The binder covers a largely helical surface of LexA repressor 1. Part of this surface is made of aliphatic and aromatic side chains from helices near the C-terminus, interspersed with arginines and acidic residues, and part comes from helices and loops earlier in the chain. The binder is a 118-residue nanobody. All structures and binding outcomes described here are computed, with none measured.

The target sequence is: MKLNEKIRNLRENLKLSQEELAVKVGYKDRTSIAKIEAGKIDPPRSKLIKIANALQVTPVELLGYSSEDNTKNYSRVLMRAQDELSPDDFEQIENMAKYFLDKKSKESK

The starting nanobody is: EVQLVESGGGLVQPGGSLRLSCAASGYPFSLLTMGWYRQAPGKGREFVAAIDPGGITAYADSVKGRFTISRDNSKNTVYLQMNSLRAEDTAVYYCAALKTGLKISLYWGQGTQVTVSS

Predicted starting complex, target first:
């Protein structure tokens, strides 16, 4: 999925108008968001970060998981989850993450 | 905020197949890591399989090669195809959703019973 399509899908899933997103990211009106979503312009890097935050995702999630090492992502999830989840829920995330991490360990012999 | 509804459980003979479904609502599904866990009577909850937003999958060793997790983002649904079922697969199967981003949250369904017996 292209970046412009992902931005549109995420905005619509959150039930945000183009105007609401534009305000959240510091555009004057919806025009720049409309052009970005149509693929007519690329957002600058500073606006990409603000777009990701307004769409409730990290910049990595917005730019795509296929270009990122999933092992690194799950290690970061584990560190955050220890402080943010109940002990029981953390245990379940820890169990899941080890299978993602074990896959990399086995493949990197 | 995220709500999960499992379906597809039932009684099946050893060697048989079942397909579990879990419909999610209340958050953009394409941003969730979806998973299945199971709990047999008198035992702790056990990880079964997960699929992340990028489509990368992970499986517990006990189910690898027999179970397949998949997702359909247009239907907000994750599936678990269970083949070559064994008596030890008997459990309540729970759908789970991991919401990441700015705050991490883990959500659970109510569970669906899978019984493998002759």
């Amino acid at each position: 999925m292209k970046l412009n399509e992902k931005i549109r899908n995420l905005r619509e899933n959150l039930k945000l108008s183009q105007e609401e997103l534009a305000v959240k990211v510091g555009y004057k009106d919806r025009t720049s968001i409309a052009k970005i979503e149509a693929g007519k312009i690329d957002p600058p890097r500073s606006k990409l970060i603000k777009i990701a935050n307004a769409l409730q995702v990290t910049p990595v999630e917005l730019l795509g998981y296929s270009s990122e090492d999933n092992t690194k992502n799950y290690s970061r999830v584990l560190m955050r989850a220890q402080d943010e989840l109940s002990p029981d829920d953390f245990e379940q995330i820890e169990n899941m993450a080890k299978y993602f991490l074990d896959k990399k360990s086995k493949e990197s012999k | 905020e995220v709500q999960l509804v499992e379906s597809g459980g039932g009684l099946v003979q050893p060697g048989g197949s079942l397909r579990l479904s879990c419909a999610a609502s209340g958050y953009p599904f394409s941003l969730l890591t979806m998973g299945w866990y199971r709990q047999a009577p008198g035992k702790g909850r056990e990880f079964v399989a997960a699929i992340d937003p990028g489509g990368i999958t992970a499986y517990a060793d006990s189910v690898k090669g027999r179970f397949t997790i998949s997702r359909d983002n247009s239907k907000n649904t994750v599936y678990l195809q269970m083949n070559s079922l064994r008596a030890e697969d008997t459990a309540v199967y729970y759908c789970a959703a991991l919401k990441t981003g700015l705050k991490i949250s883990l959500y659970w369904g109510q569970g669906t019973q899978v019984t493998v017996s002759s």

Numbering runs sequentially along each chain and follows no antibody scheme. At the outset, the nanobody's CDR3 lies along target R80, E84, D89 and I93, its CDR2 and framework cover target M96, Y99 and F100, and its CDR1 reaches target L10 and V57. Every change is made in the nanobody, and each variant is built from and compared with the working design, the best one so far.

The first variant combines G101K and L106H in CDR3, and the modelled interaction gets much weaker. Before the changes, the backbone of G101 hydrogen bonds to target R80, and L106 rests against target D89 and I93. The variant cannot be placed reliably on the target. A positive charge near an arginine and a polar ring near an isoleucine are both plausible liabilities.

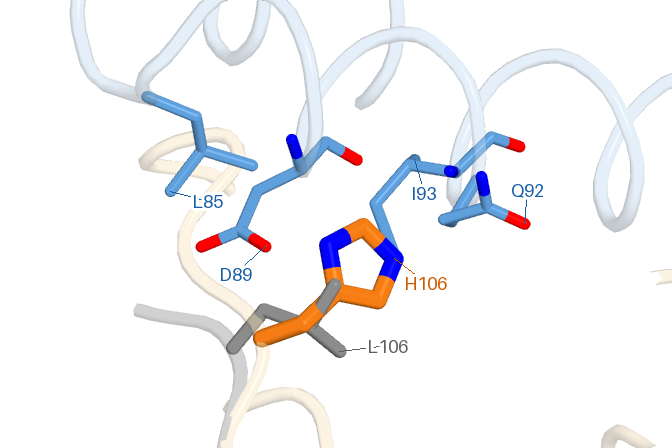
L106H, overlaid on the earlier pose near target L85, D89, Q92 and I93, with the old side chain gray, the new one orange and target residues blue. Throughout, dashed lines are the polar contacts of just the one model drawn; the text follows the consensus of the predictions, so the two can differ.

Y27L in CDR1 with L98I in CDR3 is predicted to be harmful. Y27 only grazes target Q56, while L98 makes a hydrophobic contact with target I93. Isoleucine branches closer to the backbone and may fit less well there, but the variant has no dependable pose in which to judge either change.

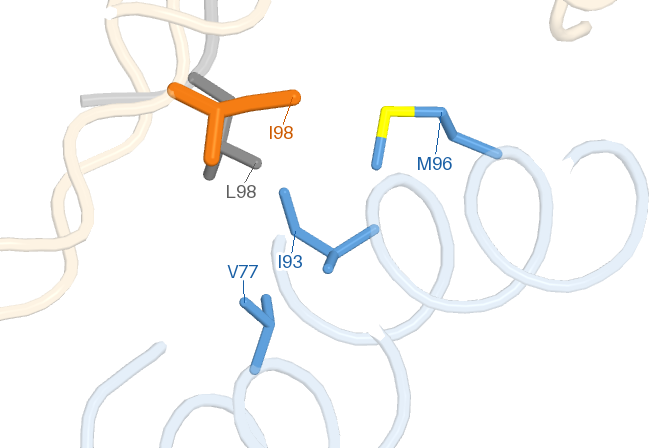
L98I, with target V77, I93 and M96.

Pairing D52F in CDR2 with L106H gives a far lower predicted affinity. D52 lies at the edge of contact with target N70 and Y74, and the variant's position on the target is uncertain. Histidine at 106 has now appeared in two much weaker variants, which casts suspicion on it without isolating it.

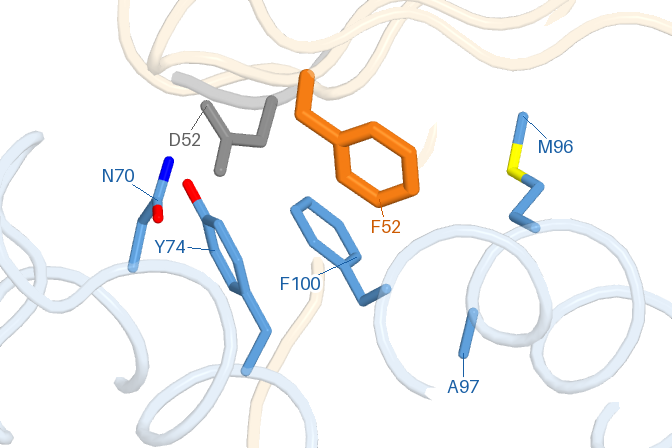
D52F, with target N70, Y74, M96 and F100.

With T100E alone, in CDR3, the modelled interaction gets stronger. The threonine hydrogen bonds to target E61. The glutamate instead forms salt bridges with target R76 and R80, hydrogen bonds to Y65 and lies against V77. Its greater reach and negative charge appear well suited to this basic patch, and the variant becomes the working design.

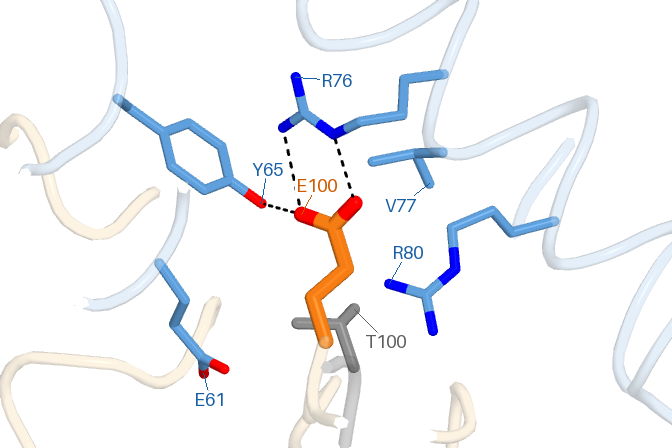
T100E, with target E61, Y65, R76, V77 and R80.

Two further CDR3 changes, L102S and S105T, leave predicted affinity about the same. Residue 102 hydrogen bonds to target R80 through its backbone, which serine does as readily as leucine, and either residue at 105 just brushes target L85. CDR1 gains contacts with target N9 and K6 to no net benefit, and neither change is kept.

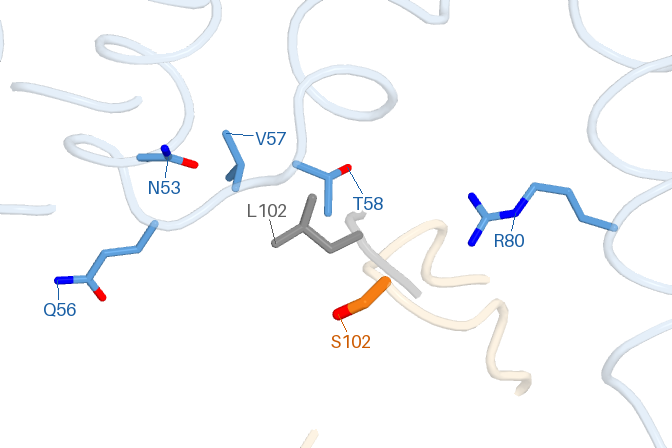
L102S, with target Q56, V57, T58 and R80.

T33G in CDR1 together with S105D is predicted to be harmless, though no improvement. In the working design T33 only skims target Y65, Y74 and M96, so glycine has little to lose, and aspartate at 105 stays marginal to target L85. CDR1 trades target L10 for R45, L48 and P59, and the nanobody's E100 loses its bridge to R80. The working design stands.

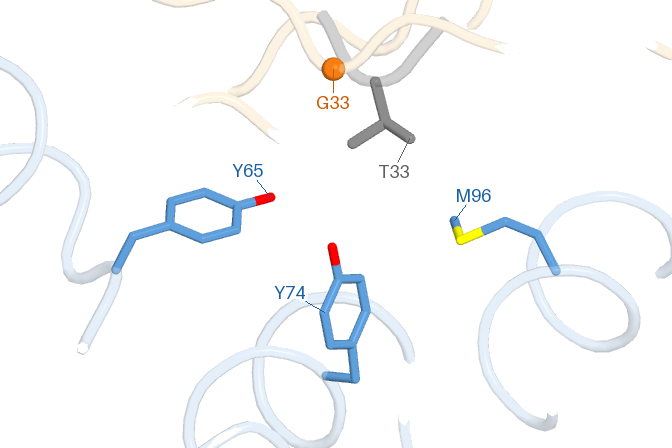
T33G, with target Y65, Y74 and M96.

The variant carrying A50I in CDR2 and K103E in CDR3 is expected to be a much weaker binder. A50 fits against target M96 and F100, whereas the nanobody's K103 is peripheral to target R80 and E84. No reliable pose emerges. Isoleucine may overfill the space that alanine occupies, although the charge reversal could also be responsible.

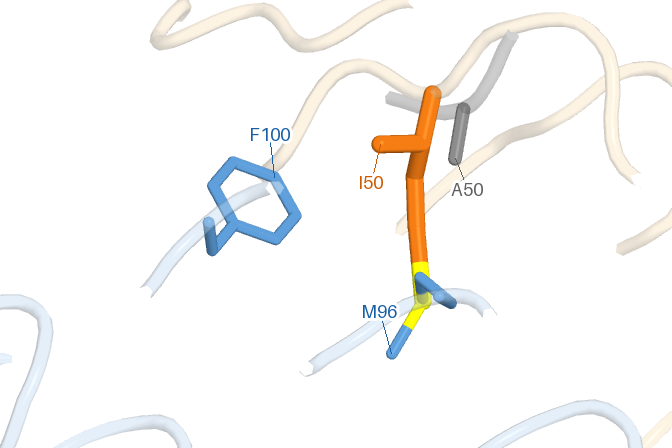
A50I, with target M96 and F100.

I56L, in CDR2, makes essentially no difference to the modelled interaction. Leucine keeps the contact with target F100 and also reaches target K106. The aromatic ring seems to accept either aliphatic shape beside it, and the working design retains isoleucine.

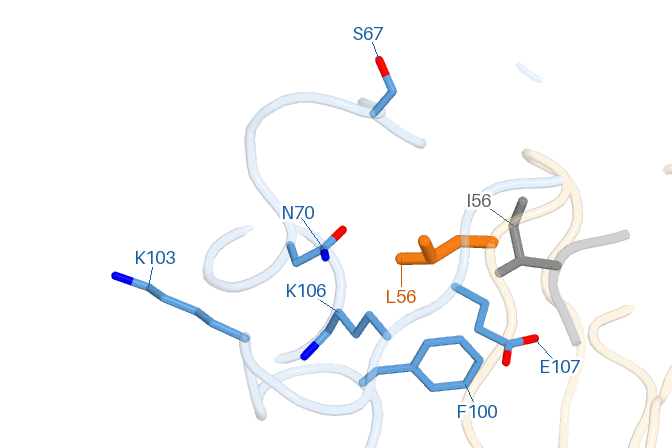
I56L, with target F100, K103 and K106.

Predicted affinity is lower when D52Y is combined with I104V in CDR3. In the working design D52 hydrogen bonds to target Y74 and touches F100; tyrosine contacts both but forms no such bond. Valine at 104 retains the isoleucine's contacts with target R80, A81, E84 and L85, while the nanobody's L31 leaves target L10. The missing hydrogen bond or the smaller side chain at 104 could account for the decline.

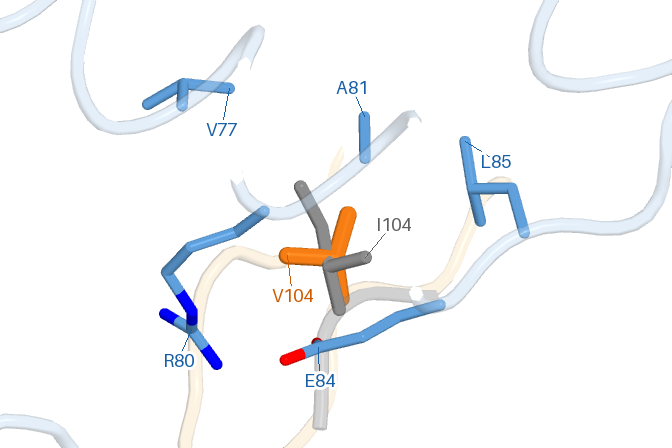
I104V, with target V77, R80, A81, E84 and L85.

On its own, L106M is predicted to be harmful. Methionine meets the same target residues as leucine, D89 and I93, and elsewhere the nanobody's E100 loses its bridge to target R80. That loss was tolerated earlier, so the contacts offer little explanation. The site may prefer leucine's compact, branched shape to a flexible chain.

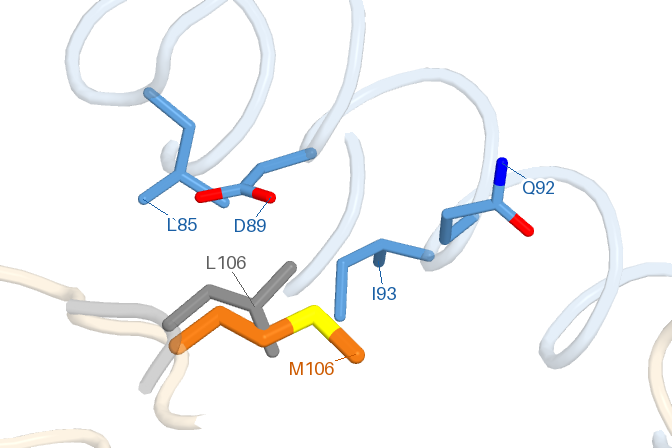
L106M, with target L85, D89, Q92 and I93.

Y27H in CDR1 with G55D in CDR2 yields what is expected to be a stronger binder. Histidine preserves the hydrogen bond that Y27 now makes to target E61, and neither residue at 55 has a steady contact. The nanobody's L31 gains target K6, and its E100 settles against Y65 while giving up the R80 bridge. These contacts do not clearly explain the gain or assign it to one change. Both enter the working design.

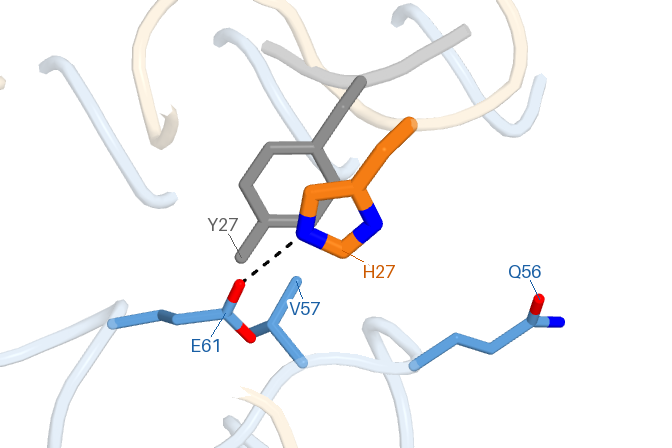
Y27H, with target Q56, V57 and E61.

With E100H and I104Y, the modelled interaction gets far weaker. Histidine keeps the hydrogen bond to target Y65 but loses the R76 salt bridge and the contacts with T58 and V60. Tyrosine at 104 retains most of the isoleucine's neighbours, yet the nanobody shifts and CDR1 loses contacts with target K6, L10 and E61. Both the lost charge and the added bulk may contribute.

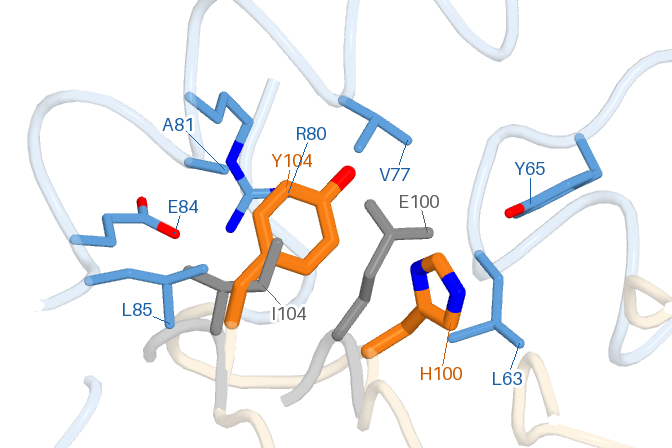
I104Y and E100H, with the old binder overlaid on the new pose near target Y65, V77, R80, A81, E84 and L85.

P53Y in CDR2 alongside G101L is predicted to be very harmful. Tyrosine touches target Y65 as proline does, but leucine at 101 has no steady contact, so the glycine's backbone hydrogen bond to target R80 disappears. The nanobody's H27 and L31 also leave target E61. Glycine may permit a loop conformation that larger residues disfavor, though it is not replaced in isolation.

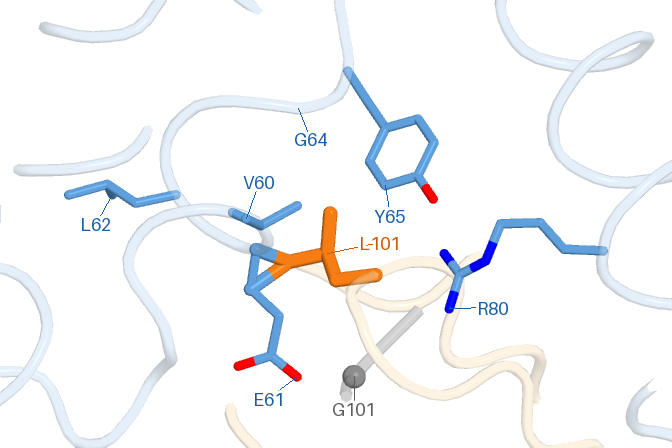
G101L, with the old binder overlaid on the new pose near target V60, E61, Y65 and R80.

Predicted affinity is higher for P28N in CDR1 combined with L102S. Residue 28 exchanges proline's contact with target L10 for a hydrogen bond to target E61. H27 gives up E61, lies against target L14 and hydrogen bonds with N13 and the backbone of L55. Serine at 102 loses target T58 but keeps the backbone bond to R80. The richer CDR1 network is a plausible source of the gain, although P28N is not tested alone. Both changes are carried forward.

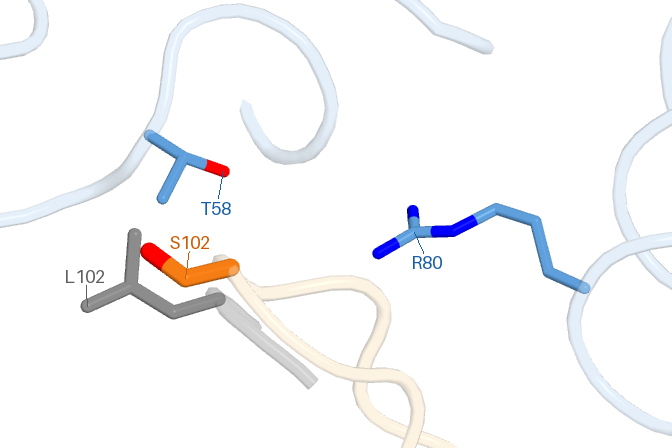
L102S, with target T58 and R80.

The single CDR2 change G54Y sharply lowers predicted affinity. Glycine is only just within reach of target M1, and tyrosine finds no steady partner. The nanobody moves, and H27 loses target N13, L14 and L55. This loop probably needs either glycine's backbone freedom or the room left by its lack of a side chain.

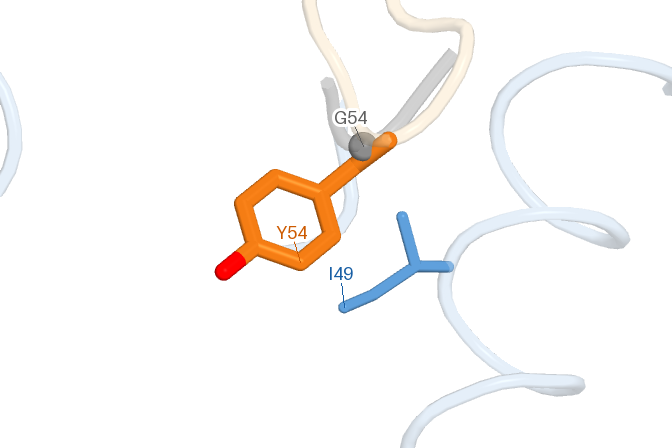
G54Y, with the old binder overlaid on the new pose near target I49.

A variant with P53F and I104F is expected to bind much more weakly. P53 touches target Y65 and makes a backbone hydrogen bond to K6, whereas phenylalanine meets V60 and L63 instead. At 104, the ring loses target L85. The pose shifts, taking CDR1 toward target R45 and L48 and breaking the H27 network. Aromatic rings may be too bulky for one or both sites.

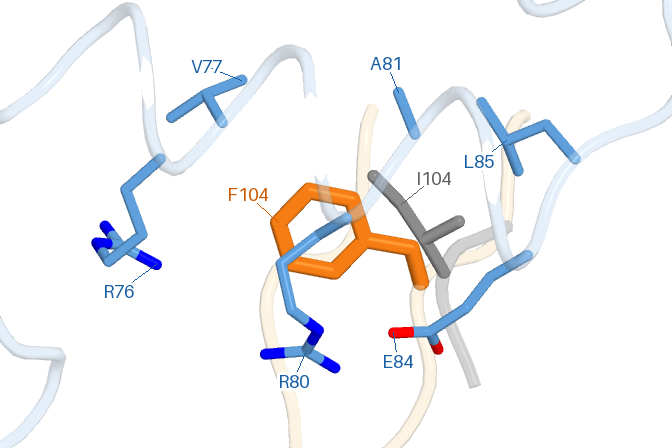
I104F, with the old binder overlaid on the new pose near target V77, R80, A81, E84 and L85.

E100T restores the starting residue, and the modelled interaction gets much weaker. In the working design the glutamate bridges target R76 and R80, hydrogen bonds to Y65 and T58, and touches V60. Threonine manages only a backbone bond to R80, and H27 loses its partners as well. As a lone change, this supports the inference that the glutamate helps hold the whole nanobody in position.

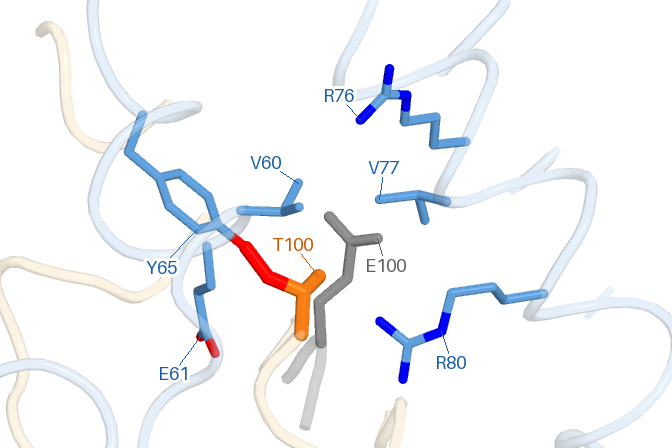
E100T, with target V60, Y65, R76, V77 and R80.

K103A and L106A together are predicted to be strongly harmful. The nanobody's K103 hardly engages target R80 and E84, but L106 nestles among target L85, D89 and I93. The variant has no trustworthy pose. Removing most of the leucine is the likelier cause, though the pair cannot be separated.

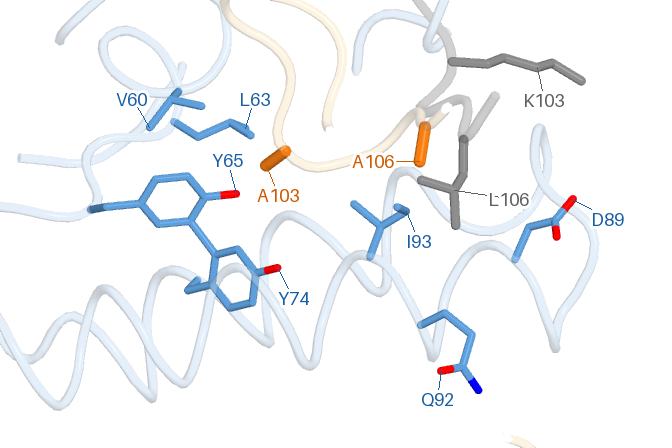
L106A and K103A, with target Y65, Y74, D89, Q92 and I93.

Combining D55G with E100T makes predicted affinity far lower. Glycine loses the hydrogen bond that D55 now makes to the backbone of target M1, and threonine at 100 merely grazes target Y65, V77 and R80. The nanobody shifts and the H27 network is lost. Since E100T alone already brings a large predicted loss, the cost of D55G remains unknown.

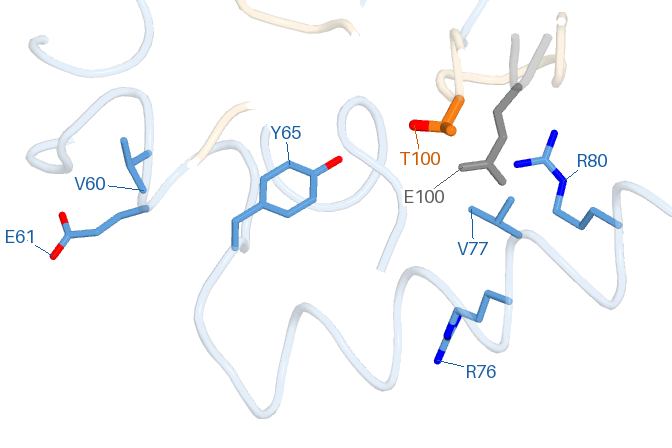
E100T, with target V60, Y65, R76, V77 and R80.

The best design overall carries Y27H, P28N, G55D, T100E and L102S. It has a confidently modelled interface and is expected to be a much stronger binder than the starting nanobody.

Its sequence is: EVQLVESGGGLVQPGGSLRLSCAASGHNFSLLTMGWYRQAPGKGREFVAAIDPGDITAYADSVKGRFTISRDNSKNTVYLQMNSLRAEDTAVYYCAALKEGSKISLYWGQGTQVTVSS

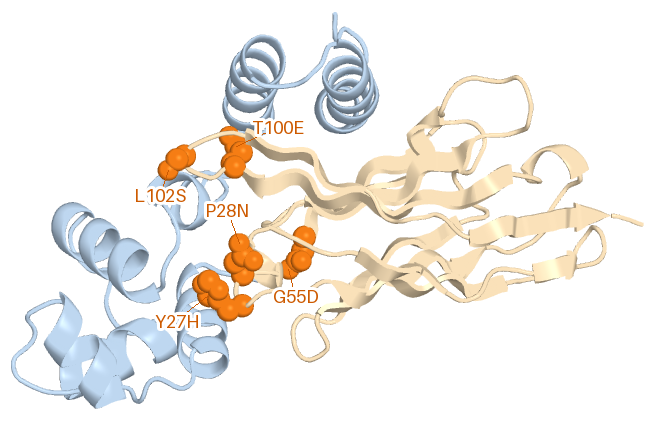
The final complex, with the target pale blue, the nanobody pale orange and the side chains that differ from the start as orange spheres.

Against this target, the predictions most clearly favor glutamate at nanobody position 100, where it can reach target R76, R80 and Y65. The rest of CDR3 combines backbone hydrogen bonds to target R80, from G101 and S102, with branched aliphatic side chains: L98 against target I93, I104 across target V77, A81 and L85, and L106 beside target L85, D89 and I93. At 106, even methionine is predicted to be weaker.

Target M96, Y99 and F100 are covered by the nanobody's F47, A50, A58 and I56, with leucine an acceptable alternative at 56. Framework Y37 and W108 bond to target Q92 and D89 but remain untested, as do F47 and A58. CDR2 fares best with D52 bonding to target Y74, followed by P53, G54 and D55. In CDR1, the favored design places polar H27 and N28 toward target N13, L55 and E61, beside the hydrophobic L31.

The predictions argue against removing the charge at 100 or putting a bulky residue at 54. More tentatively, because the evidence comes from paired changes, they also disfavor aromatic rings at 52, 53 and 104, larger residues at 50 and 101, and histidine or alanine at 106.